Point mutations in a minibinder against holo-[acyl-carrier-protein] synthase

The binder covered a surface of bacterial holo-[acyl-carrier-protein] synthase made of helices and loops. On one side, a small nonpolar patch lay among charged side chains. On the other, a loop offered exposed backbone and a glutamate, with a histidine nearby.

Target sequence: MIIGIGNDIFEVTRMKRELERDGESLKRQLFTPREIVYCESKRYPERHFAARFAAKEALLKALSTGLTTEMSWHEVEIQNKQNGQPFFMLSGKILETANRLGANKLFLSLSHTEEWASANVILES

The starting design was a helical minibinder of 67 residues: MTEEEIFRRMDLAFEREMAARRYINALIDATDDPDVKRALKQRLRRVDEIYDRAIDGLLRMLREARA

Structure prediction before any mutation:
Amino acid sequence: MIIGIGNDIFEVTRMKRELERDGESLKRQLFTPREIVYCESKRYPERHFAARFAAKEALLKALSTGLTTEMSWHEVEIQNKQNGQPFFMLSGKILETANRLGANKLFLSLSHTEEWASANVILES
Amino acid sequence: MTEEEIFRRMDLAFEREMAARRYINALIDATDDPDVKRALKQRLRRVDEIYDRAIDGLLRMLREARA
């Protein structure tokens, strides 16, 4: 049974600007170390960062929650299977929220162009 | 330092950050005192700052090793 749906779109050039600010502190705040290493290995890192951020926002929408003080963006990590398919690894308060809602299966689809990244999330019991 | 060791240290720092956050959140959940909650939330931000500096250093080392 579908118990949540979320969608988000994020501008790639905005992601590039925000992540290139002094010290790159925002990049480390929004993404796990392994996500950073993965995205920076790509020809156009900003597209992959934008897609991952859109995925995290879409997940919060599907969970009907915002990022609370007790939550961290590091509690959501997007990884890729060998075939390239993206998926979520959850921890912390965000995992607790998903478990409380009975979200036993999480589905993620990512897309990006030069200008925009898009993510769709479906939560299923 | 090798890339393998850098990755190991990044994983360890990340695990420690998550464990510290979990512990502090349990303390926040256990109290009704708003002043104590506020202090604990400030401690969460301090945890984030400490582990942010550690990860920043490790990522710089990794980029240098791959250059």

All structures and binding effects described here came from computation, not measurement. Each candidate added one mutation to the working design, meaning the best design up to that point.

The first candidate was N25P, in helix 1, where the asparagine hydrogen-bonded to the backbone of target E70 and lay against E70 and K93. The mutation was predicted to diminish binding greatly. No reliable bound arrangement emerged, probably because proline both removed the hydrogen bond and distorted the helix.

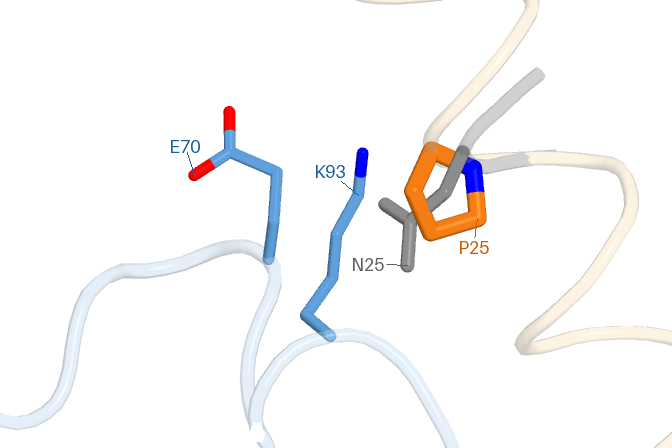
N25P overlaid on the earlier pose, with the old side chain in gray, the new one in orange and target E70 and K93 in blue. In every panel, a dashed line is a polar contact in that particular model; a bond that most other predictions lack is treated as absent in the text.

L59P changed a helix 3 leucine that rested on target R28 and I36. It was predicted to be beneficial and joined the working design. The proline kept only the I36 contact. Elsewhere, binder F7, E17 and L44 gained packing against target P33, H74 and E70, respectively, while binder I55 lost P33. Proline is often tolerated near the start of a helix, and its compact ring may have let the binder settle differently.

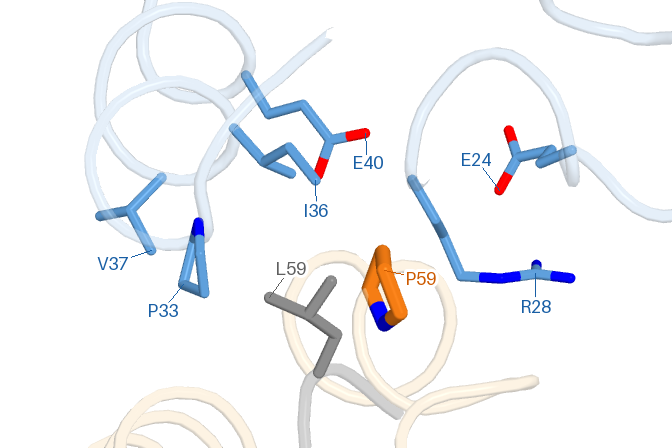
L59P with target R28, P33, I36 and V37.

M10L replaced a helix 1 methionine that lay against target P33. Predicted binding fell sharply, and the binder could not be placed with confidence. Branched leucine perhaps could not follow the proline ring as flexible methionine did.

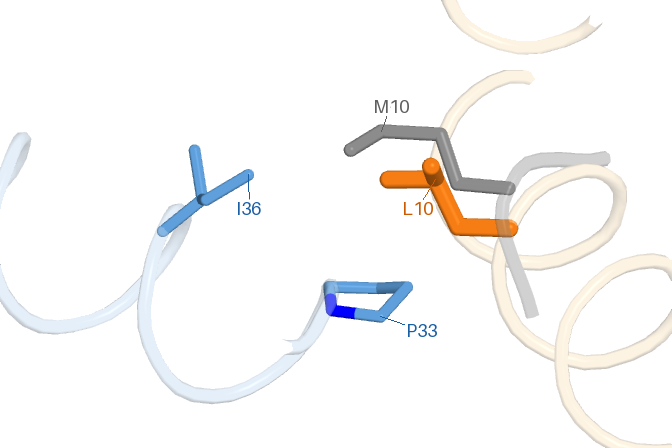
M10L overlaid on the earlier pose, beside target P33 and I36.

In helix 2, D52F replaced an aspartate that formed a salt bridge with target R28. This was predicted to be strongly deleterious. The complex became uncertain, plausibly because a bulky neutral ring could not replace the arginine's charge partner.

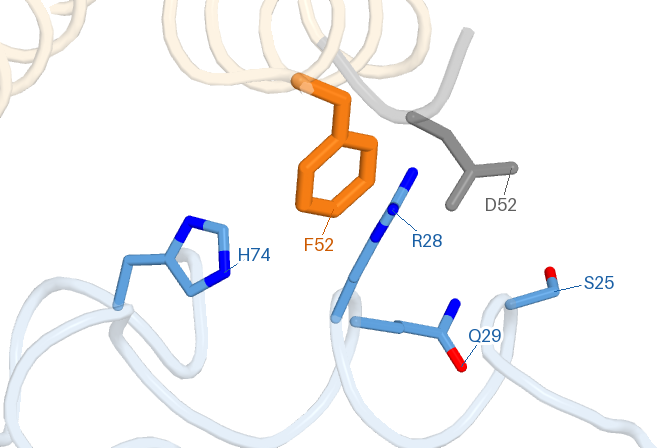
D52F with target S25, R28, Q29 and H74.

D11E lengthened a helix 1 aspartate that had paired with target R34 in the starting design but now only grazed target P33. A large loss of binding was predicted, with no dependable pose. The aspartate's slight contact did not explain so large an effect.

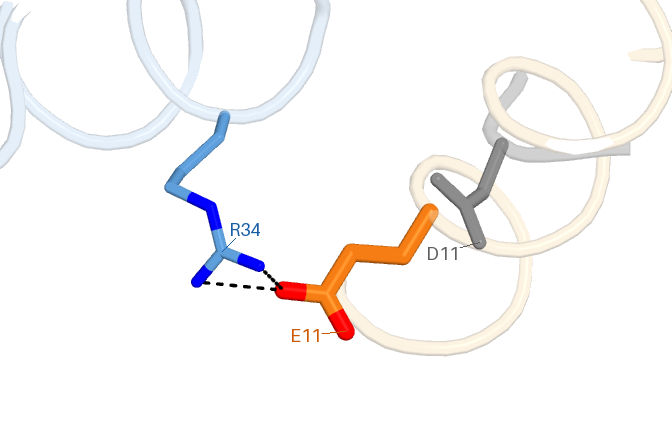
D11E beside target R34.

M18L altered a helix 1 methionine packed against target H74 and E75. It was predicted to diminish binding severely. No convincing complex formed in the model, suggesting that methionine's reach or flexibility mattered here.

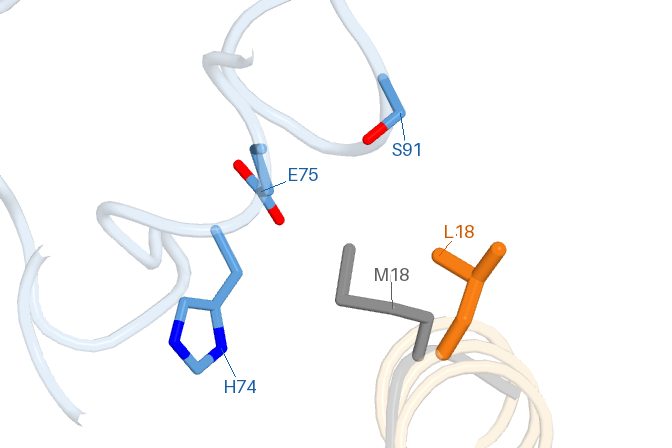
M18L overlaid on the earlier pose, near target H74, E75 and S91.

N25D returned to the asparagine that bonded to the backbone of target E70. The change was predicted to be highly deleterious, and it left the pose unresolved. Aspartate cannot donate the amide's hydrogen bond and would bring negative charge near E70. Loss of that donor could account for both substitutions tried here.

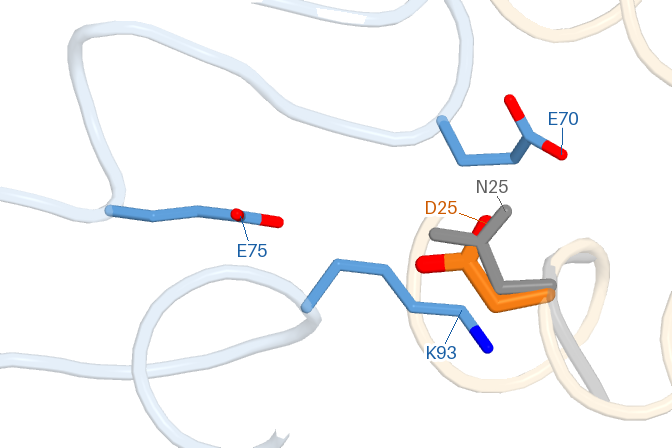
N25D overlaid on the earlier pose, with target E70, E75 and K93.

F7M exchanged a helix 1 phenylalanine that sat on target P33 and V37. It was predicted to boost binding, so the working design now carried F7M+L59P. The methionine only brushed V37. The aromatic ring appeared dispensable, although the reduced contact did not explain the gain.

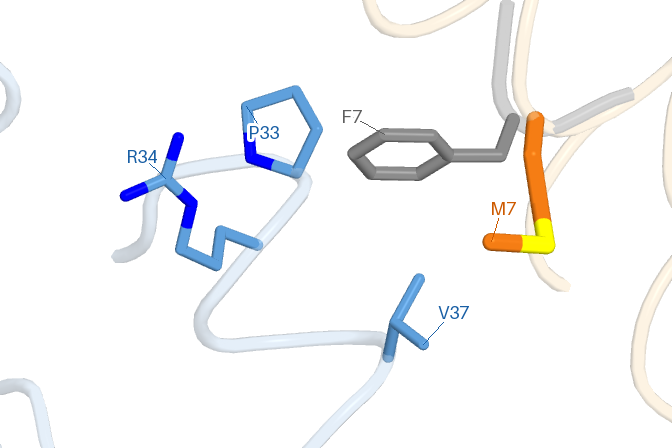
F7M with target P33, R34 and V37.

M18L was then tried with F7M present, where binder M18 still lay against target H74 and E75. The prediction was again strongly deleterious. This time a pose emerged, with leucine only skimming target H74, E75 and S91. Binder R21 gained a salt bridge to target E75, and binder L44 gained contact with target T69, but these apparently could not offset the lost packing.

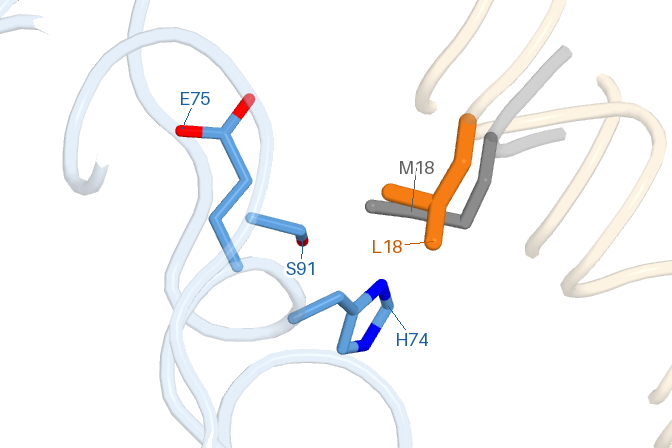
M18L with target H74, E75 and S91.

D29Y replaced a helix 1 aspartate that paired with target K93 while lying near the like-charged E96. Binding was predicted to diminish greatly, and no trustworthy pose remained. The salt bridge probably mattered more than any relief from repulsion, though tyrosine's bulk may also have interfered.

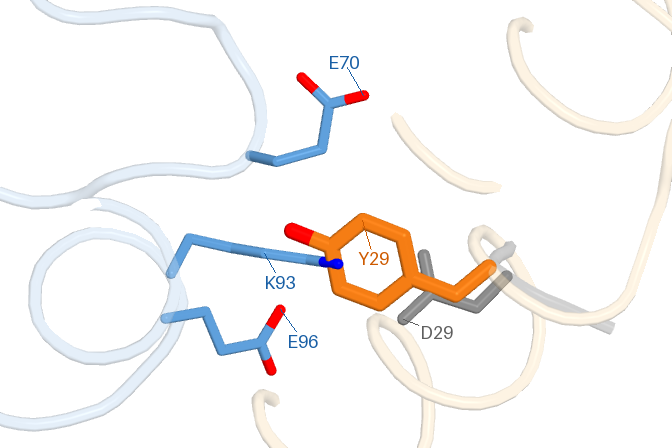
D29Y overlaid on the earlier pose, near target E70, K93 and E96.

K41R changed a helix 2 lysine that touched target T69 and formed a salt bridge with E70. It was predicted to be neutral and was not kept. Arginine preserved both interactions and added packing on E70, suggesting that either positive side chain could serve.

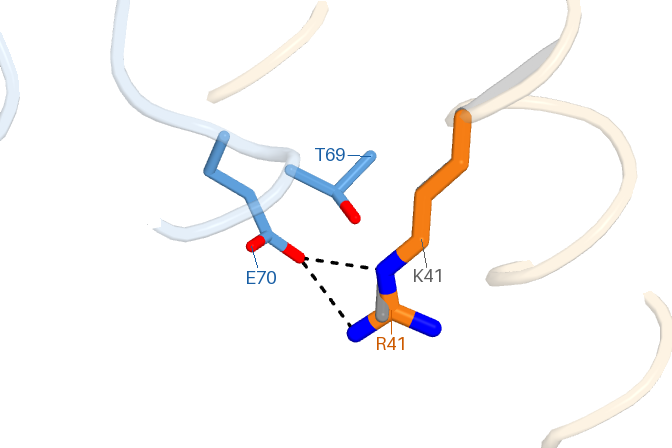
K41R with target T69 and E70.

I28Y enlarged a helix 1 isoleucine that scarcely reached target E70. The mutation was predicted to be deleterious. Tyrosine hydrogen-bonded to E70 and packed against it, but binder N25 lost its own packing there. The new contact may have displaced a more useful one.

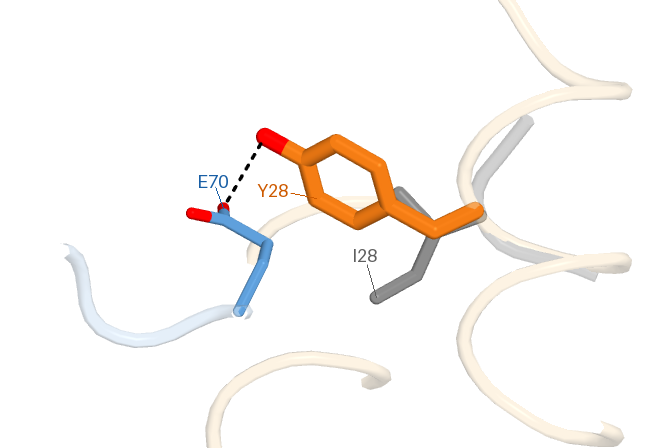
I28Y beside target E70.

P59F put phenylalanine in place of the helix 3 proline resting on target I36. A steep drop in binding was predicted, with no well-defined complex. As leucine had also fared worse than proline, the site seemed to disfavor larger side chains.

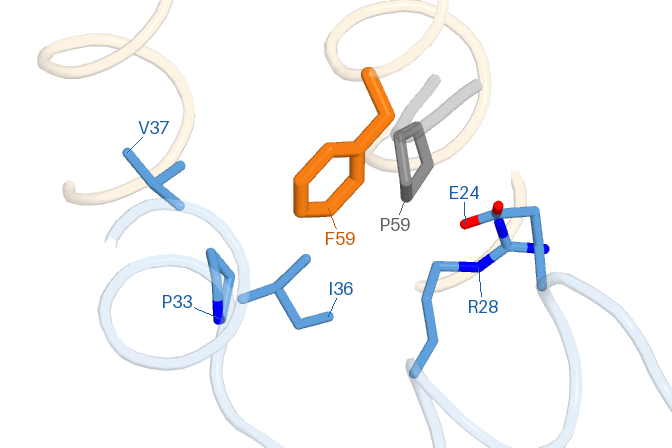
P59F with target R28, P33, I36 and V37.

M18Q placed a polar, unbranched residue where methionine met target H74 and E75. This was predicted to diminish binding, though less than leucine had. Glutamine made only glancing contact with target H74, E75 and S91. Together, the variants suggested a need for both length and nonpolar character.

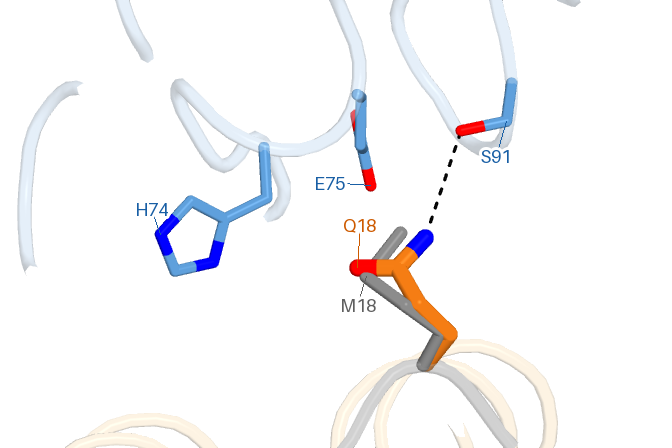
M18Q with target H74, E75 and S91.

L44V shortened a helix 2 leucine that leaned on target E70. It was predicted to be very deleterious. Valine lost that contact and only grazed target T69, although binder K41 gained packing on E70. Shorter reach and valine's lower helix propensity were plausible causes.

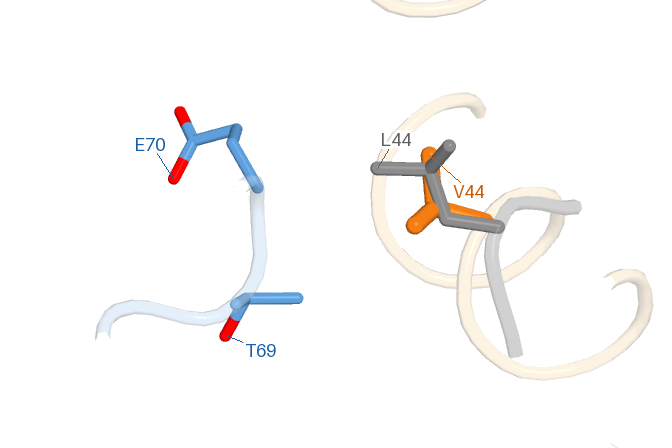
L44V with target T69 and E70.

R22A trimmed a helix 1 arginine that had no consistent contact with the target. The predicted effect was neutral, and the working design stayed as it was. Alanine made no lasting contact either, so this side chain probably contributed little.

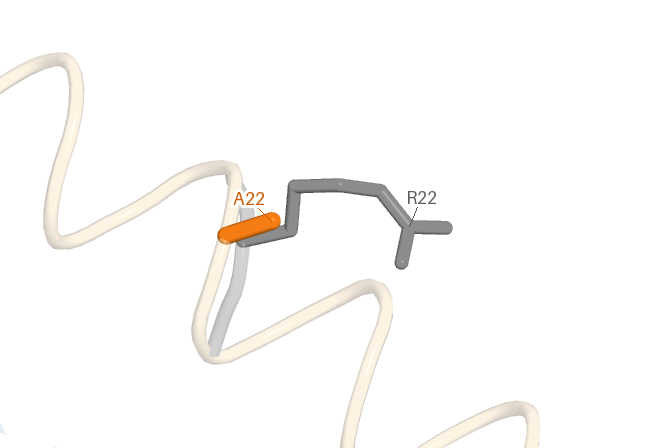
R22A, with no target residue close enough to draw.

P59H introduced histidine at the proline that contacted target I36. Binding was predicted to diminish sharply, and the binder's placement became uncertain. Like leucine and phenylalanine, histidine may have been too large, or may have lacked a useful backbone constraint.

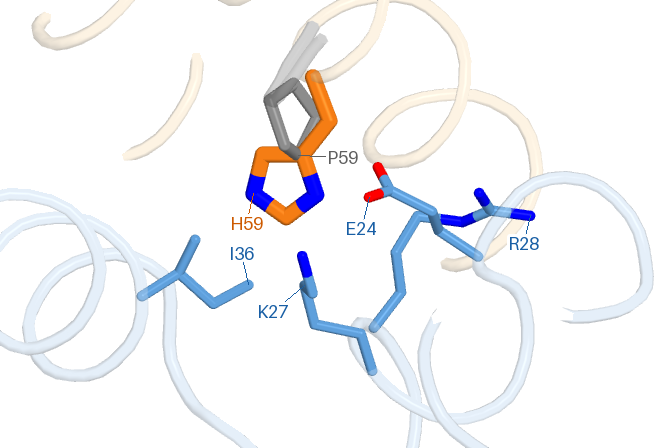
P59H overlaid on the earlier pose, near target E24, K27, R28 and I36.

R21P replaced a helix 1 arginine that hydrogen-bonded to the backbone of target T69, E70 and M71 and lay against S72. It was predicted to be severely deleterious. No credible pose was found, probably because proline removed those bonds and disrupted the helix.

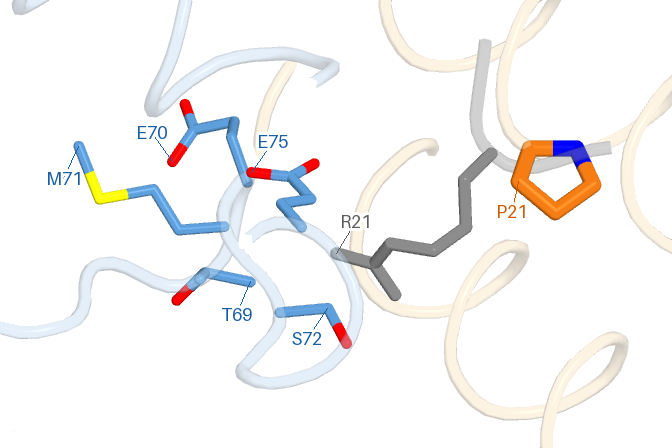
R21P overlaid on the earlier pose, with target T69, E70, M71 and S72.

The best design overall was F7M+L59P, which had a confidently modelled interface and was predicted to bind far better than the start: MTEEEIMRRMDLAFEREMAARRYINALIDATDDPDVKRALKQRLRRVDEIYDRAIDGLPRMLREARA

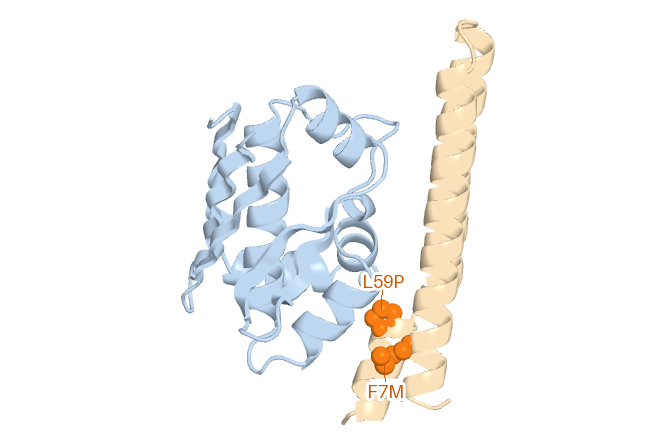
The final complex, with the target in pale blue, the binder in pale orange and the F7M and L59P side chains as orange spheres.

Along the target loop from T69 to S72, the predictions favored hydrogen-bond donors at binder R21 and N25, a positive charge at position 41 and leucine's reach at 44. Around target H74, they favored methionine at binder position 18, alongside F14, E17 and Y51, which were never mutated. The nonpolar patch of target P33, I36 and V37 was best served by methionines at binder positions 7 and 10 and proline at 59. Acidic side chains at binder D29 and D52 suited target K93 and R28. Further, untested salt bridges linked binder D56 to target R28, and binder R63 to target E24 and E40.

The predictions argued against prolines at the contacts within helix 1, aromatic rings in place of paired aspartates, larger residues at 59 and leucine in place of the packed methionines. They also cautioned against adding a contact at a neighbor's expense, as I28Y did, or assuming that a conservative change such as D11E would be harmless.